# Side-chain replacements in a nanobody against a BON domain-containing protein

The target, a BON domain-containing protein from Planctomycetaceae, or possibly one domain of it: MKLQNKPRIPLHSHSDLQLTSQIRRRLQSTGYAGLTSIWIEVHSGEVFLEGTVDSYFLKQMAQVRVLAMSDVRKVYNTIIVSSPGPCPK

The starting nanobody: QVQLVESGGGLVQAGGSLRLSCAASGITSSIYRYGWYRQAPGKERELVAGINVIDGEIYYADSVKGRFTISRDNAKNTVYLQMNSLKPEDTAVYYCAAKSYSDFLRLYWGQGTQVTVSS

Here is the predicted structure of the unmutated complex.
């Protein structure tokens, strides 16, 4: 079904879609189930992470793993911690 | 800009169902993502379900998988959240949110609709 008033400016390039898939695979490969339920968005190398995890460790793990990728310019991490443990600085 | 109006909230017994609606107006042609969020008293607002309207990708929080369904009427700029098998822990204010690619650092929020699930 076509969208009404399709965007005139491309929202997602092929590289953004490919990077989204790569990020999802990277987070899944950690083996932490909590990281498989993260919403991922990419816009020109800027990455947005959302969702809920059980610990600050998982929130930080998501950020560190994604920032390590060469095509990632910035990470906006708004993941919520529902059962917080010790919060490292 | 974008305005969002939620409807469909209310009081329902555990095990019941509700269908929330979110109608978008304003400059809606650049909206690429809708999300349903909820906030219970004393808790942070959490993403419950999301839909990317460009590629159709859908997200659900683990706490609602198999019970909640997000859908969109492509012609009407309206997003729905079908909530089945409701539990008392689903009690919250539910917010619709959207992102526009003209302002992708900003979430546009509705006013919220209360859902109360009694045991």
């Amino acid at each position: 079904m076509k969208l009404q008033n399709k965007p005139r400016i491309p929202l997602h390039s092929h590289s953004d879609l490919q990077l989204t898939s790569q990020i999802r695979r990277r987070l899944q490969s950690t083996g932490y189930a909590g990281l498989t339920s993260i919403w991922i968005e990419v816009h020109s190398g800027e990455v947005f992470l959302e969702g809920t995890v059980d610990s600050y460790f998982l929130k930080q793990m998501a950020q560190v793993r994604v920032l390590a990728m060469s095509d990632v310019r910035k990470v906006y991490n708004t993941i919520i911690v529902s059962s917080p443990g010790p919060c490292p600085k | 800009q974008v305005q969002l109006v939620e409807s469909g909230g209310g009081l329902v017994q555990a095990g019941g169902s509700l269908r929330l609606s979110c109608a978008a107006s304003g400059i809606t042609s650049s909206i690429y993502r809708y999300g349903w969020y909820r906030q219970a008293p004393g808790k942070e607002r959490e993403l419950v379900a999301g839909i990317n309207v460009i590629d159709g990708e859908i997200y659900y929080a683990d706490s609602v998988k198999g019970r909640f369904t997000i859908s969109r009427d492509n012609a009407k700029n309206t997003v729905y959240l079908q909530m089945n098998s409701l539990k008392p822990e689903d009690t919250a204010v539910y917010y619709c949110a959207a992102k526009s690619y003209s302002d992708f650092l900003r979430l546009y929020w509705g006013q919220g609709t209360q859902v109360t699930v009694s045991s």

The site lies mainly on target strands, where aromatic W39, H43, F48 and Y76 mix with acidic E41, E46 and E50. Helical R24 and loop residues such as S37 and I80 also take part. The binder meets this surface with all three CDRs and part of its framework. Numbering is sequential along each chain and follows no antibody scheme.

All structures and changes in binding described here are predictions, not measurements. Each variant is compared with the baseline, the best design up to that point.

## Y32N and R33K

These two CDR1 replacements are predicted to be severely damaging. In the baseline, Y32 hydrogen-bonds to target E41 and H43, while R33 lies against target W39 and forms a salt bridge with E50. The variant cannot be placed reliably. Asparagine may be too short, and lysine keeps the charge without arginine's flat guanidinium group.

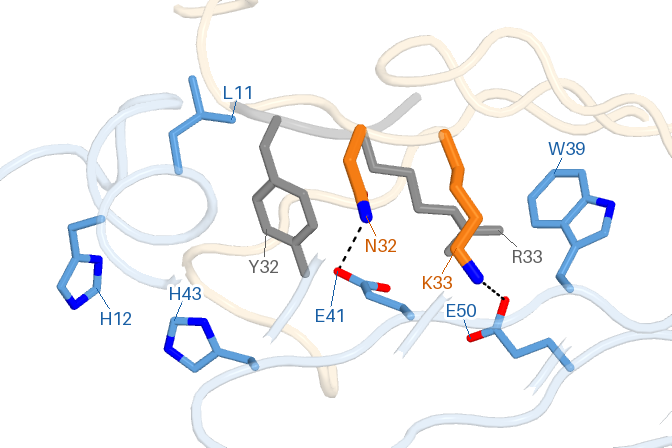
Y32N and R33K near target W39, E41, H43 and E50, with old side chains gray, new ones orange and target residues blue. Each close-up shows one of several predicted models, with close polar atoms joined by dashes; some don't hold up in repeat predictions, and the text doesn't count them.

## L105Q and L107P

This CDR3 pair is predicted to be tolerated, with no clear gain, so the baseline stays. Q105 rests against target F48 and Y76 as leucine does, suggesting that a neutral polar chain can cover these rings. Neither residue at binder position 107 makes a lasting contact.

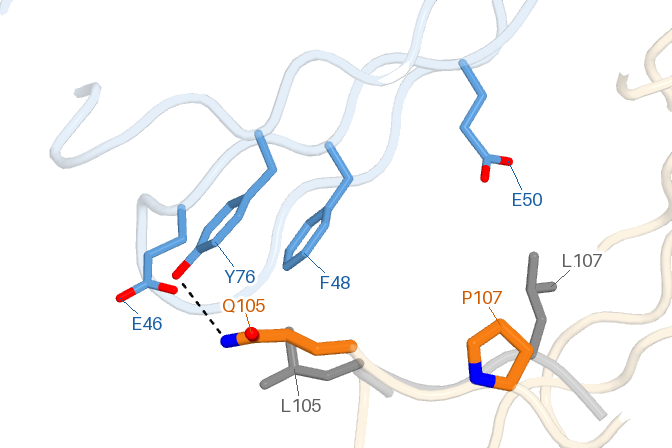
L105Q and L107P near target F48, E50 and Y76.

## K99N and Y101F

With K99N and Y101F in CDR3, the modelled interface deteriorates sharply. Baseline K99 forms a salt bridge with target E41, and Y101 touches target L11. Neutral asparagine cannot keep that ion pair, a plausible cause, although the variant yields no dependable structure to inspect.

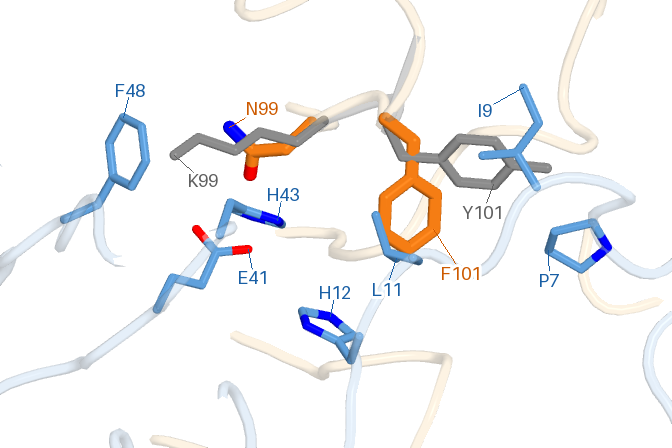
K99N and Y101F overlaid on the baseline pose, near target L11 and E41.

## R33Y and Y59Q

The calculation strongly disfavors R33Y with Y59Q and finds no convincing binding mode. Tyrosine at binder position 33 removes the charge that pairs with target E50. In CDR2, glutamine replaces a tyrosine that covers target S37, I38 and W39 and hydrogen-bonds to the S37 backbone. Either loss could matter.

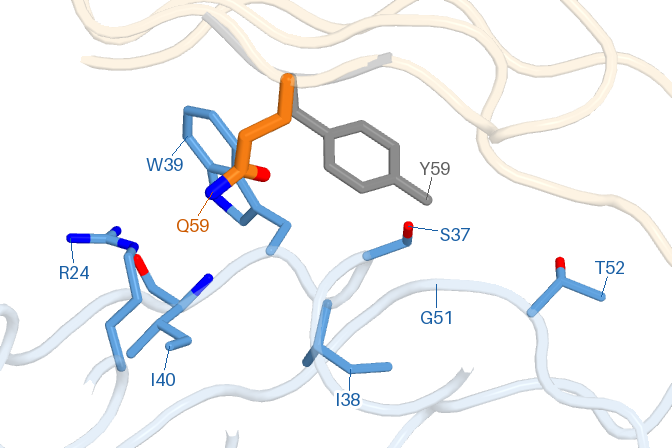
Y59Q overlaid on the baseline pose, near target S37, I38 and W39.

## R33F and Y59V

The variant carrying R33F and Y59V comes out far behind in the prediction, with its placement unresolved. Phenylalanine offers target E50 no charge, and valine is probably too small to span target S37 to W39. Hydrophobic character alone appears insufficient at this pair of positions.

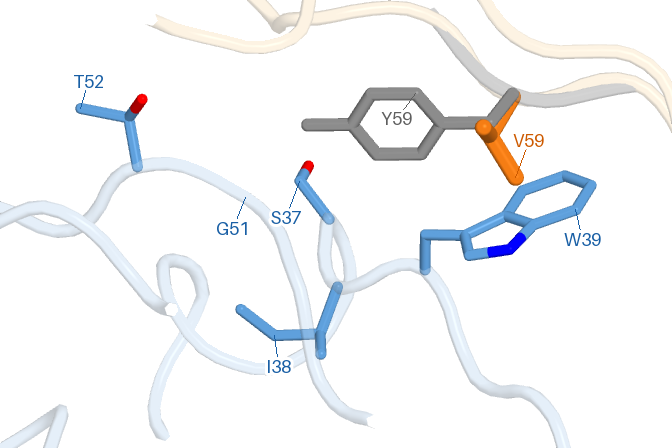
Y59V overlaid on the baseline pose, beside target S37, I38 and W39.

## S29L and F104Y

Together, S29L in CDR1 and F104Y in CDR3 are predicted to be advantageous. Y104 keeps the ring contacts with target H43 and F48 and adds a hydrogen bond to target E46, a natural acceptor for its hydroxyl. L29 only grazes target R8, where serine has no regular contact. The hydrogen bond seems the likelier contributor, and both replacements enter the baseline.

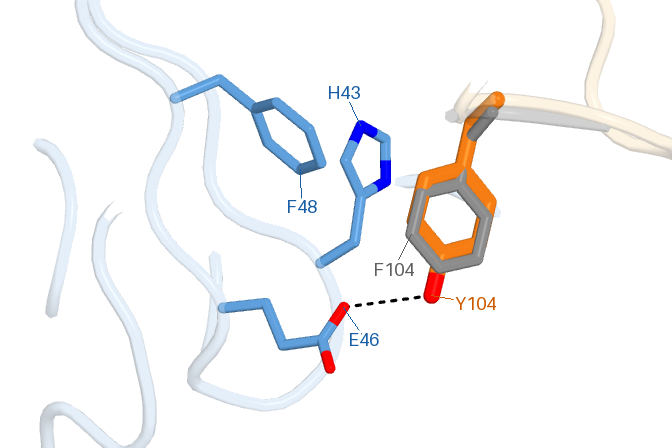
F104Y with target H43, E46 and F48.

## Y32F and I54V

The modelled interface improves with Y32F in CDR1 and I54V in CDR2. F32 gives up the hydrogen bonds to target E41 and H43 but lies against both residues, and binder K99 gains packing against E41. Binder position 54 trades contact with target P7 for a light touch on I9. Removing the hydroxyl may let lysine approach the glutamate, though the replacements are not separated. Both are carried forward.

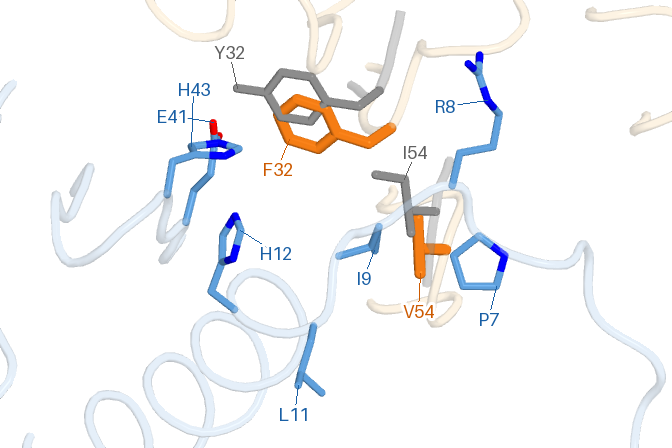
Y32F and I54V near target P7, I9, E41 and H43.

## Y59R and Y104S

This pair is predicted to destabilize the complex greatly, leaving no trustworthy pose. It removes two binder rings: Y59 from target S37, I38 and W39, and Y104 from target H43 and F48. Serine is probably also too short to keep the hydrogen bond to target E46.

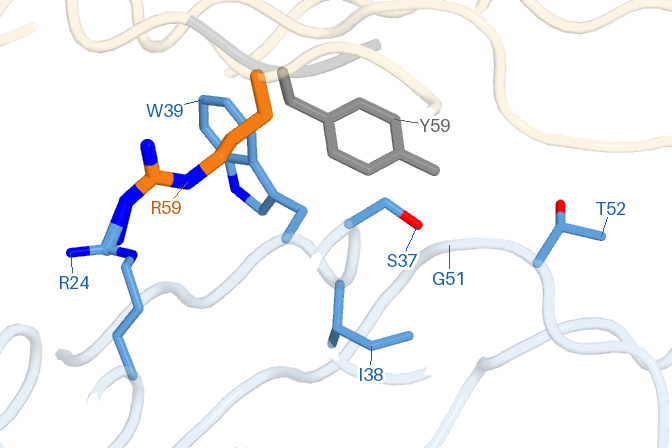
Y59R near target R24, S37, I38 and W39.

## R33Y and I51V

Combining R33Y with I51V in CDR2 is predicted to be highly damaging. In this baseline, R33 lies on target W39 and pairs with E41, whereas I51 only brushes W39. The variant has no settled position, but the lost arginine is a stronger suspect than the trimmed isoleucine.

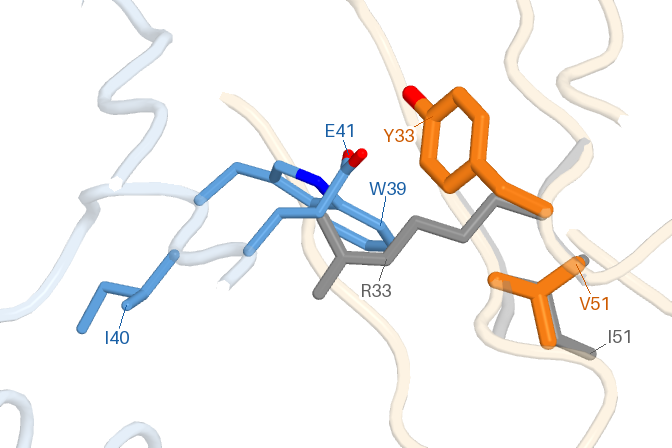
R33Y and I51V overlaid on the baseline pose, near target W39, I40 and E41.

## D55T and L107F

D55T in CDR2 with L107F in CDR3 comes out ahead in the prediction, and both join the baseline. T55 skims target L17 much as aspartate does, and F107 gains a marginal contact with target E50. These small differences do not explain the gain.

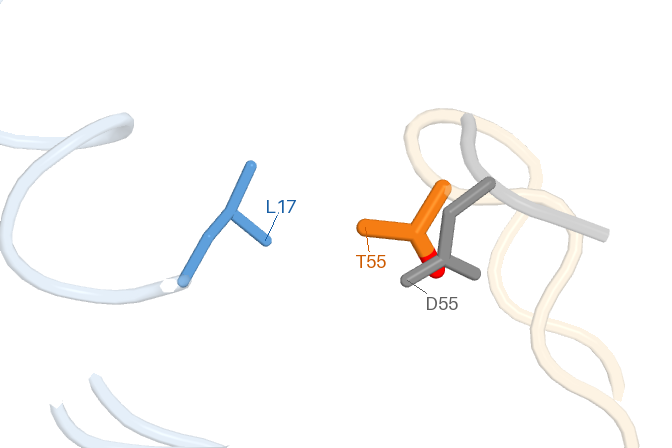
D55T beside target L17.

## T28M and R33F

These CDR1 replacements are heavily disfavored by the calculation, which cannot position the variant with confidence. Baseline T28 makes no consistent contact, while R33 lies on target W39 and bridges to both E41 and E50. Phenylalanine could cover a tryptophan but cannot pair with either acid, which probably accounts for much of the loss.

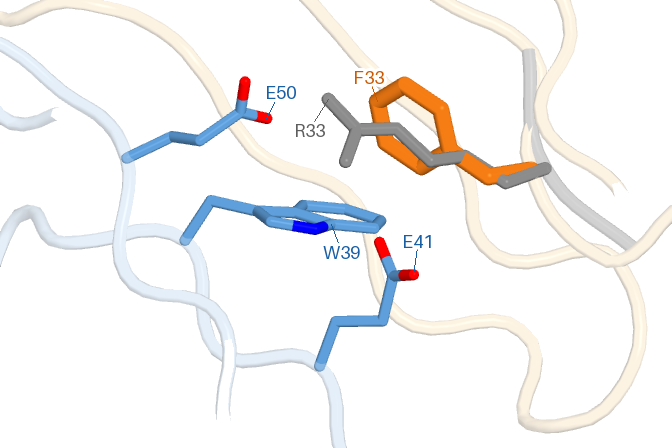
R33F overlaid on the baseline pose, near target W39, E41 and E50.

## Y104F and F107Y

The modelled interface deteriorates with Y104F and F107Y. F104 still contacts target H43 and F48 but loses the hydrogen bond to target E46, while Y107 gains one to target E50. The bonds do not appear interchangeable, perhaps because E50 already has a partner in binder R33.

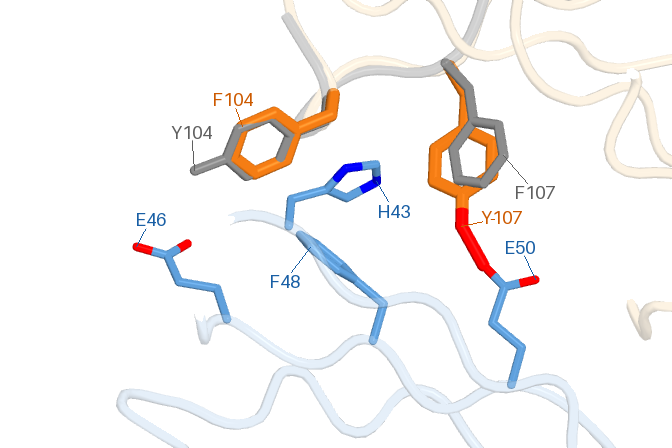
Y104F and F107Y with target H43, E46, F48 and E50.

## R33I and Y101D

R33I with Y101D is predicted to destabilize the complex severely, and no reliable arrangement emerges. Isoleucine cannot replace the salt bridges to target E41 and E50. Binder Y101 has no persistent contact in this baseline, but aspartate adds negative charge that may be unwelcome near an acidic site.

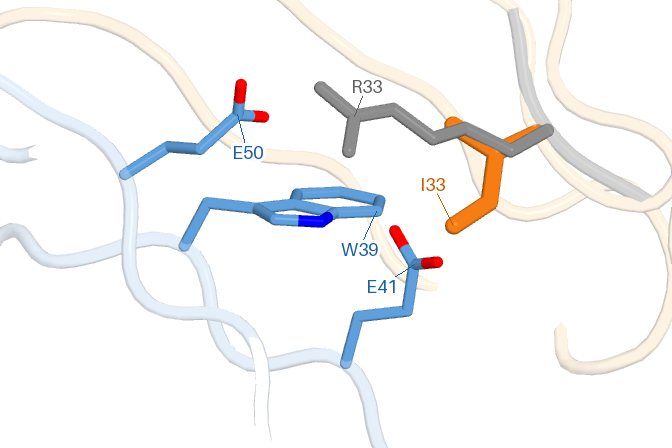
R33I overlaid on the baseline pose, beside target W39, E41 and E50.

## Y104H and L105F

These neighboring CDR3 replacements come out behind in the prediction. H104 loses the tyrosine's hold on target H43, E46 and F48, and F105 sits on target H43 and F48 instead of F48 and Y76. The binder shifts, bringing its E57 against target W39. The new phenylalanine seems to take over the tyrosine's place without supplying its hydrogen bond.

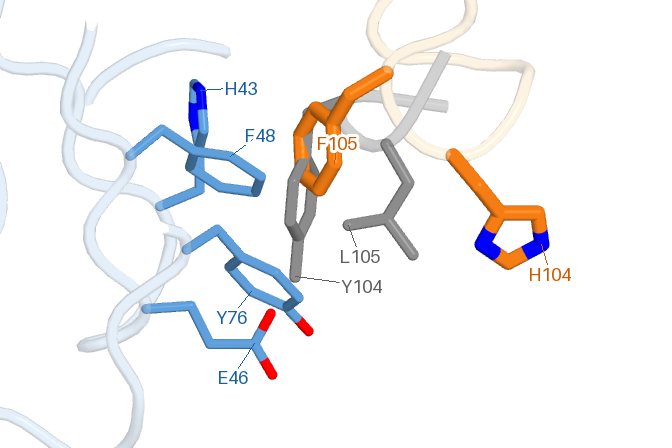
Y104H and L105F near target H43, E46, F48 and Y76.

## N52M and F107N

The calculation disfavors N52M in CDR2 with F107N in CDR3. Methionine makes fuller contact with target W39 than asparagine does, while N107 loses the faint contact with target E50. The contacts give no clear reason for the decline.

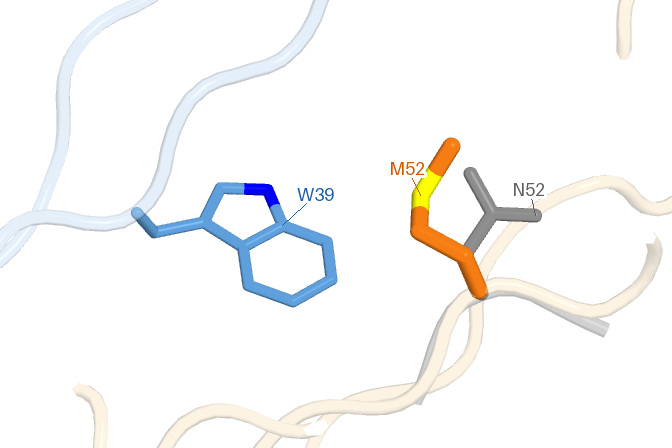
N52M beside target W39.

## F32Y and Y104F

Restoring these two starting residues is predicted to be damaging. Y32 regains its hydrogen bonds to target E41 and H43 and its contact with L11, F104 loses the bond to target E46, and the binder moves. Where a hydroxyl sits appears to matter more than how many bonds it makes.

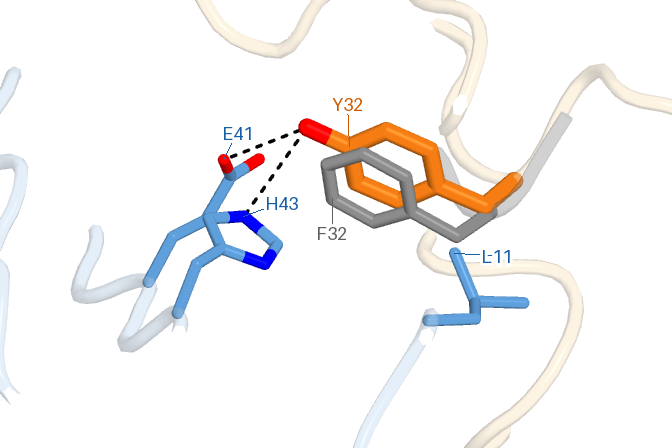
F32Y near target L11, E41 and H43.

## R33K and L105D

With R33K and L105D, the variant falls far behind in the prediction and has no credible placement. Lysine may be unable to engage target W39, E41 and E50 together as arginine does. Aspartate puts a charge where leucine covers target F48 and Y76, which could be costly in itself.

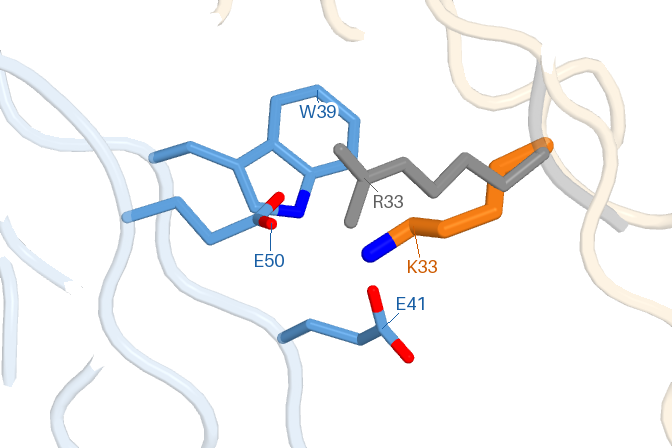
R33K overlaid on the baseline pose, with target W39, E41 and E50.

## The resulting design and what the target wants

The best design overall carries S29L, Y32F, I54V, D55T, F104Y and L107F: QVQLVESGGGLVQAGGSLRLSCAASGITLSIFRYGWYRQAPGKERELVAGINVVTGEIYYADSVKGRFTISRDNAKNTVYLQMNSLKPEDTAVYYCAAKSYSDYLRFYWGQGTQVTVSS

It comes out far ahead of the starting nanobody in the prediction, although confidence in its modelled interface is only moderate.

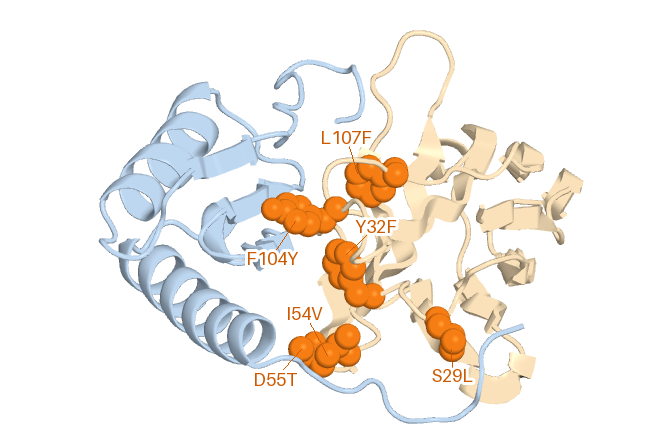
The whole final complex, with the target pale blue, the binder pale orange and side chains that differ from the start as orange spheres.

The predictions favor a binder that meets the target's glutamates with positive charge and covers the neighboring rings. Binder R33 lies on target W39 and pairs with E41 and E50, and binder K99 also pairs with E41. Every variant lacking either basic residue fares far worse, though each carries a second replacement.

Around these charges, the calculation prefers tyrosine at binder position 104, reaching target H43, F48 and E46, phenylalanine at 32, against target E41 and H43, and tyrosine at 59, over target I38 and W39. Position 105 covers target F48 and Y76 with either leucine or glutamine. F107 belongs to the best design, but its role is unclear.

Other binder contacts remain untested: Y37 with target E50, L47 with target W39, E57 with target R24, D62 and K65 with target S37, and E44 and E46 with target I80.

The predictions argue against replacing binder R33, even with lysine, neutralizing K99, removing the ring at 59, exchanging Y104, or placing aspartate at 101 or 105. Each of these preferences is inferred from paired replacements.